A phenylalanine on a helix, with a lysine and an arginine close by, marks the site on this target, a bacterial DUF1997 domain-containing protein. The binder is an antibody Fv, with residues numbered sequentially along each chain shown. Nothing here is measured: the structures and all effects on binding are computed predictions.

Target: MPPTESVEFEMDKVDWKKDLASHFENVRVIELCQAETVAQFDQFCEFIAEPAFEALTDELGQYRIRSEHVKHKGRSIRFSVCFPGLKDEQFHYRISLPKNAVELRLKLQIKARRTPKAEYQTTDEDFMPGLFPFKVLRMDKDEVVADVVRHFTTYCYAALTTPD

Starting design: VH: EVKLEESGGGLVQPGGSMKLSCATSGFDFDSVFMDWVRQSPEKGLEWVAEILDKSKGFATYYAESVKGRFTISRDDSKRRVYLQMNTLRAEDTGIYYCTGQRTSTNAFDYWGQGTLVTVSA VL: DVVMTQTPLSLPVSLGNQASISCRSSQSLLTSSGQISLHWYLQKPGQSPKLLIYKASNRASGVPDRFSGSGSGTDFTLKISRVEAEDLGVYFCSQDAQNPYTFGSGTKLEIK

That phenylalanine is the target's F134, and its charged neighbours are K135 and R138. Each step tries one mutation on the incumbent, the best design so far.

Is light-chain Y101F predicted to be good or bad for binding? Neither. In CDR-L3, the tyrosine rests against the target's F134 and hydrogen-bonds to its R138. Phenylalanine keeps the ring contact but lacks the hydroxyl, while light-chain T31 picks up a contact with the target's F132. The hydrogen bond appears dispensable, and the starting design remains the incumbent.

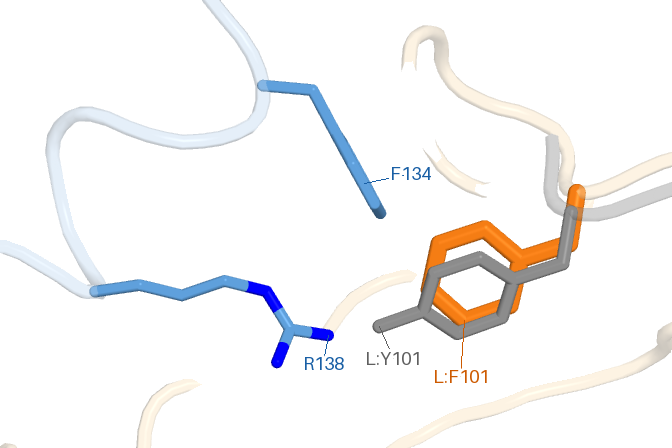
Light-chain Y101F, with the old side chain in gray, the new one in orange and the target's F134 and R138 in blue. These views use one predicted model apiece and draw its polar contacts as dashes; the text counts only contacts that most of the models share.

If the light-chain T31G variant were made, would it lose its grip on the target? No, its grip is predicted to tighten. This CDR-L1 threonine has no lasting contact with the target, whereas glycine brushes the target's G130 and F132. Such light contact explains little, but removing a branched side chain may let the two loops settle together. The mutation is carried forward.

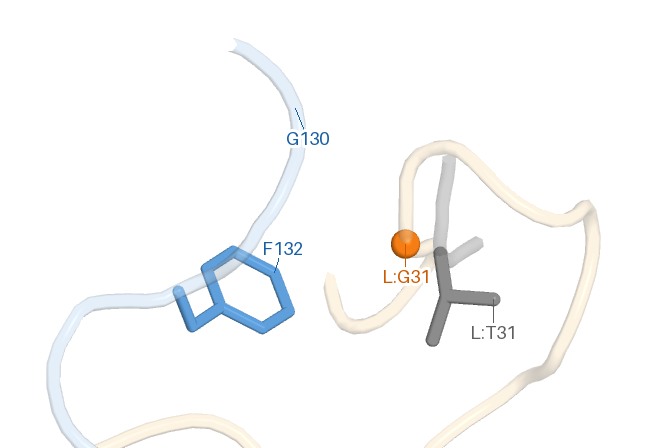
Light-chain T31G with the target's G130 and F132.

Is the interaction likely to be reinforced by heavy-chain G57Y? No, it is predicted to be severely undermined. The backbone of this CDR-H2 glycine hydrogen-bonds to the target's Q43. With tyrosine, the complex cannot be modelled reliably, so its new contacts are unknown. There may be no room for a ring so near the target's helix, and glycine stays.

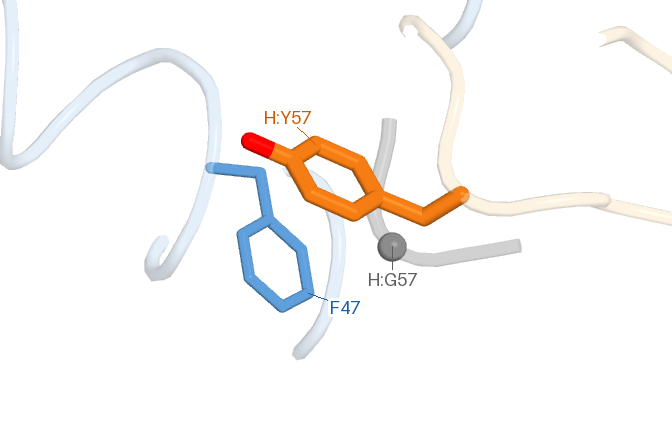
Heavy-chain G57Y with the target's F47.

What's the verdict on heavy-chain L52T? Unfavourable, with weaker predicted binding. The CDR-H2 leucine only grazes the target's L137 and R138, but threonine makes no consistent contact at all. A shorter, more polar side chain probably fails to cover this partly hydrophobic surface, so leucine is kept.

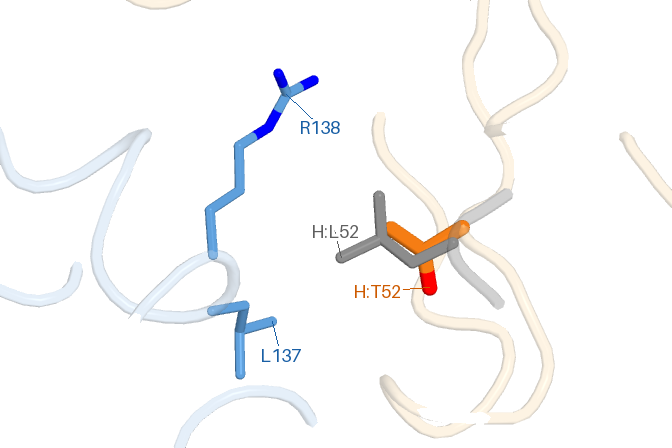
Heavy-chain L52T with the target's L137 and R138.

Does heavy-chain G57R make this a better binder? No, it is predicted to be a far worse one. Again the glycine that bonds to the target's Q43 is replaced, and again no trustworthy arrangement of the complex emerges. Since a flexible, charged side chain fares as poorly as an aromatic one, the likely trouble is bulk, or the loss of a backbone shape that glycine allows. The incumbent stands.

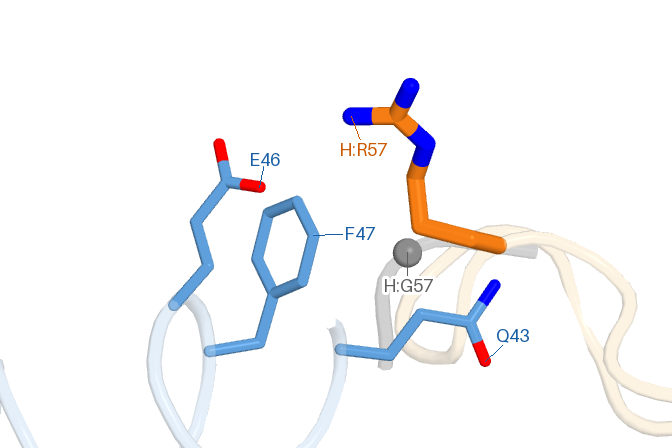
Heavy-chain G57R with the target's Q43, E46 and F47.

Good or bad for binding: light-chain L29P? Bad, according to the prediction. Leucine and proline both skim the target's F132 from CDR-L1. However, light-chain S32 stops packing against the target's G130, although heavy-chain L52 gains packing against its R138. Proline may distort the loop that presents S32, and the mutation is dropped.

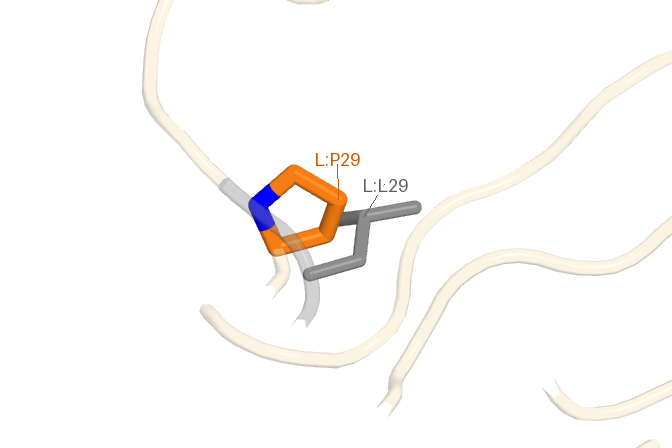
Light-chain L29P, with no target residue near enough to be drawn.

Would a heavy-chain E50Y variant hold the target less firmly? No, its predicted grip stays about the same. The CDR-H2 glutamate forms a salt bridge with the target's R138, while tyrosine lies against its F134 instead. Elsewhere in the heavy chain, K56 gains contact with the target's L137, K67 shifts its packing from the target's E36 to L32, and R89 comes near the like-charged R28 of the target. Gains and losses seem to cancel, and glutamate stays.

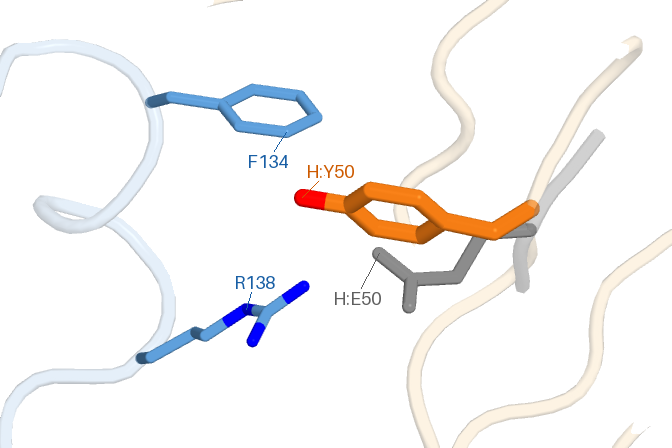
Heavy-chain E50Y with the target's F134 and R138.

Is light-chain N99G likely to strengthen the interaction? No, it is likely left much as it is. The CDR-L3 asparagine packs against the target's F134, which glycine hardly reaches. That packing seems to add little, or a freer backbone makes up for its loss. The incumbent is unchanged.

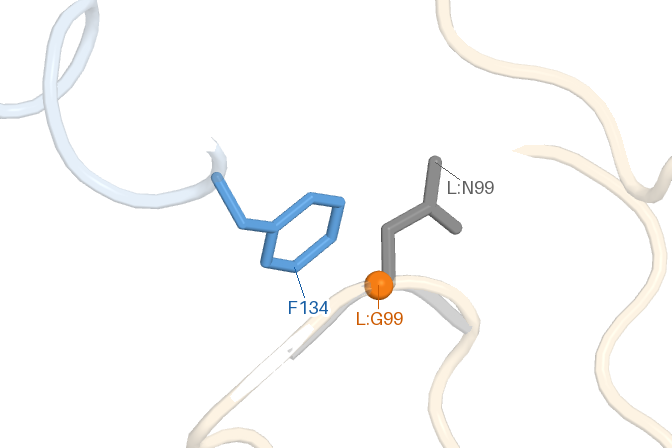
Light-chain N99G with the target's F134.

What's the verdict on light-chain L30N? Unfavourable: predicted binding weakens. Both leucine and asparagine make only glancing contact with the target's F132, so the contacts do not explain the loss. The hydrophobic side chain may help support CDR-L1, and it is retained.

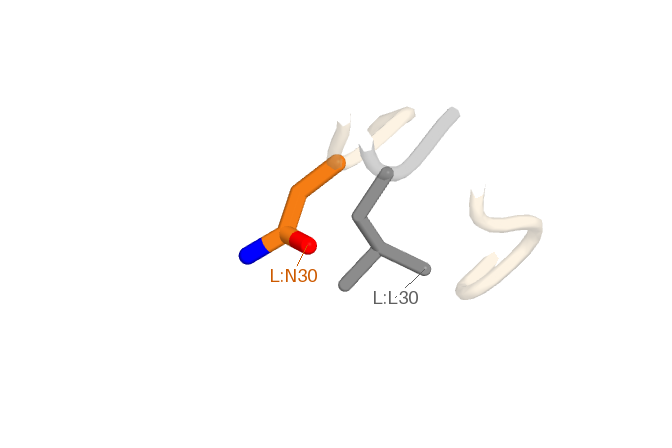
Light-chain L30N, with no target residue close enough to appear.

Does light-chain A97P improve the binder? No, the prediction is for a worse one. Proline packs against the target's F132 just as the CDR-L3 alanine does. Light-chain Q98 also gains packing there, and heavy-chain Y61 gains a hydrogen bond to the backbone of the target's F134. These additions cannot account for the decline, which may instead reflect strain from proline's rigid ring. Alanine stays.

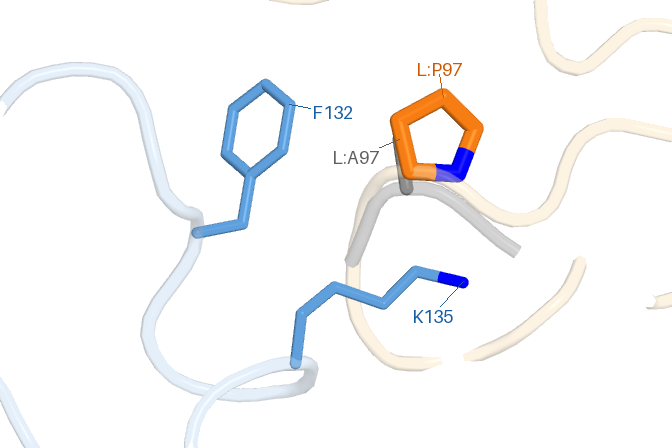
Light-chain A97P with the target's F132 and K135.

Is light-chain Y101R expected to be good or bad for binding? Good. Arginine keeps the tyrosine's packing against the target's F134, but trades the hydrogen bond to its R138 for a nearby like charge. Meanwhile, heavy-chain K56 gains packing and a hydrogen bond to the backbone at the target's L137, and heavy-chain K67 moves its packing from the target's E36 to L32. Attraction between the positive charge and the F134 ring, or these wider adjustments, may outweigh the repulsion. This variant becomes the incumbent.

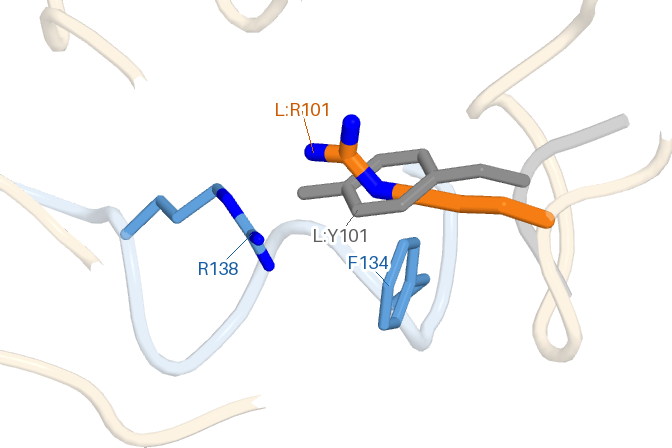
Light-chain Y101R with the target's F134 and R138.

If light-chain Q98F were made, would the binder's grip loosen? No, it is predicted to tighten. The CDR-L3 glutamine makes only faint contact with the target's F132 and F134, whereas phenylalanine packs against F132. Pairing two hydrophobic rings plausibly brings the gain, even though heavy-chain K56 loses its packing against the target's R138. The mutation joins light-chain T31G and Y101R in the incumbent.

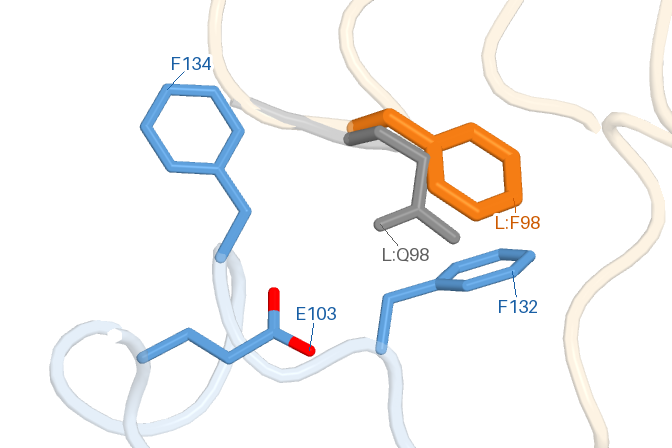
Light-chain Q98F with the target's E103, F132 and F134.

Is the interaction likely to be reinforced by light-chain R101F? No, it is likely undermined. Phenylalanine still sits against the target's F134 and removes the like charge beside its R138. Heavy-chain W47 also gains packing on F134, and heavy-chain K56 regains it on R138. The contacts look favourable and do not explain the result. Arginine, which stays, has now outperformed both tyrosine and phenylalanine, suggesting that it offers something a neutral ring cannot.

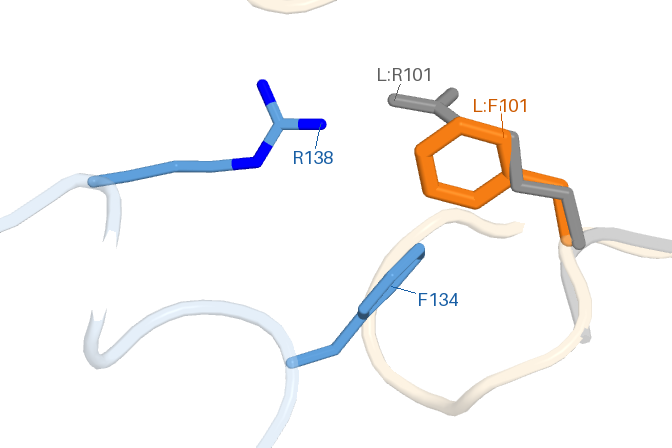
Light-chain R101F with the target's F134 and R138.

What's the verdict on light-chain P100G? Neutral, with predicted binding essentially unchanged. The proline has no persistent target contact, while glycine just reaches the target's F134. The surrounding CDR-L3 rearranges against that residue: light-chain A97 and F98 form backbone-to-backbone hydrogen bonds with it, D96 gains packing and N99 loses it. The cost of ordering a more flexible loop may offset the new bonds, and proline remains.

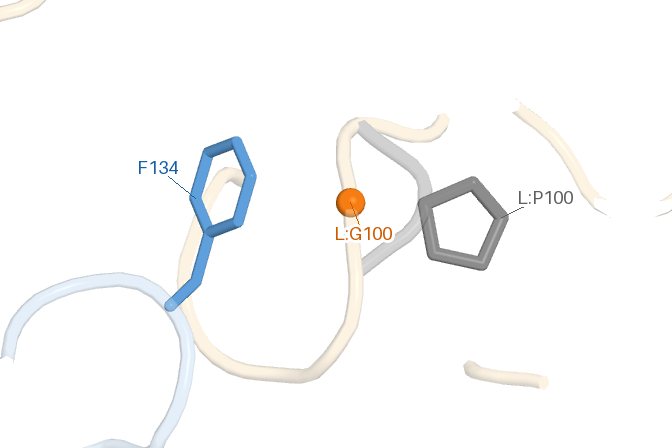
Light-chain P100G with the target's F134.

Does heavy-chain F58H make for a better binder? No, it is predicted to be about the same. Phenylalanine and histidine each graze the target's Q43 from CDR-H2. At the rim of the interface, a smaller and more polar ring seems to matter little. The incumbent stands.

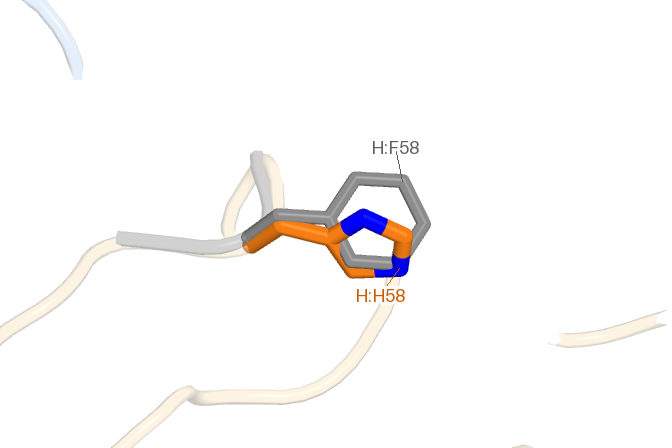
Heavy-chain F58H, with no target residue near enough to be shown.

Good or bad for predicted binding: light-chain S28W? Neither good nor bad. The CDR-L1 serine scarcely meets the target's F132, and the much larger tryptophan does no more. Its ring presumably finds little target surface to cover, so serine stays.

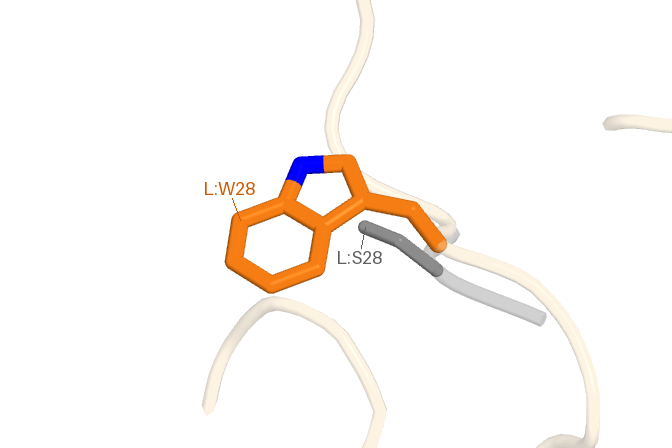
Light-chain S28W, with no target residue within drawing range.

Would the light-chain L29G variant lose grip on the target? Yes, its grip is predicted to loosen. Glycine, like leucine, only skims the target's F132. Light-chain S37 gains a hydrogen bond to the target's K135, but light-chain D96 loses its backbone hydrogen bond to that lysine, and light-chain S32 loses its packing on the target's G130. Proline at position 29 also costs the S32 packing, which suggests that leucine holds CDR-L1 in shape. It is kept.

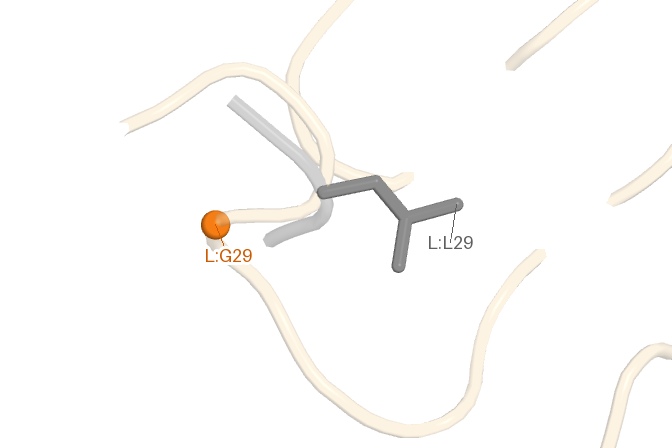
Light-chain L29G, with the old binder laid onto the new pose and no target residue close enough to be drawn.

Which design is best overall? It is the one carrying light-chain T31G, Q98F and Y101R, with the heavy chain unchanged. Its predicted binding is far better than that of the starting design, and its interface is modelled with confidence.

Final design: VH: EVKLEESGGGLVQPGGSMKLSCATSGFDFDSVFMDWVRQSPEKGLEWVAEILDKSKGFATYYAESVKGRFTISRDDSKRRVYLQMNTLRAEDTGIYYCTGQRTSTNAFDYWGQGTLVTVSA VL: DVVMTQTPLSLPVSLGNQASISCRSSQSLLGSSGQISLHWYLQKPGQSPKLLIYKASNRASGVPDRFSGSGSGTDFTLKISRVEAEDLGVYFCSQDAFNPRTFGSGTKLEIK

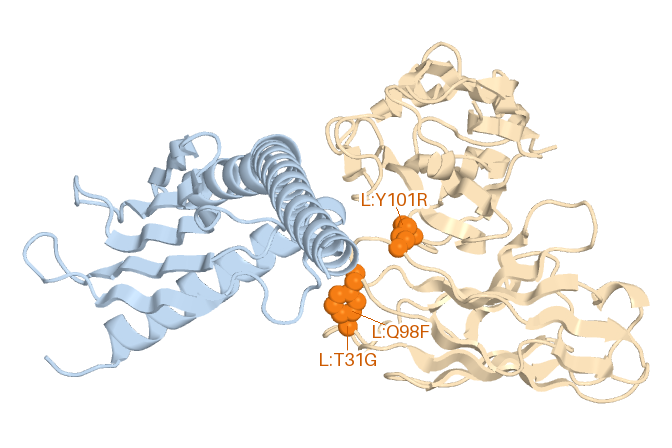
The whole final complex, with the target in pale blue, the binder in pale orange and the side chains that differ from the start as orange spheres.

What does this target want from a binder? The predictions favour a CDR-L3 that covers the target's F132 and F134, with light-chain A97 and an aromatic F98 against the first, and N99 and R101 against the second. Arginine is preferred at 101 despite the nearby like charge. An acidic light-chain D96 pairs with the target's K135, while light-chain S32, next to a glycine at 31, bonds to the backbone of the target's G130.

On the heavy chain, the favoured design meets the target's R138 with the ring of F33, the charge of E50 and hydrogen bonds from Q101 and N106, although tyrosine serves about as well at 50. Heavy-chain L52, K56 and Y61 cover the target's L137, and the backbone of G57 bonds to its Q43. Framework residues extend the interface, with heavy-chain T60 bonding to the target's Q40, and Y62 and K67 to its E36. Most of these positions are not varied, so their individual worth is unknown.

Above all, the predictions argue against a large side chain at heavy-chain 57. They also disfavour threonine at heavy-chain 52, proline at light-chain 97, and giving up the leucines at light-chain 29 and 30, which appear to matter even though they hardly meet the target.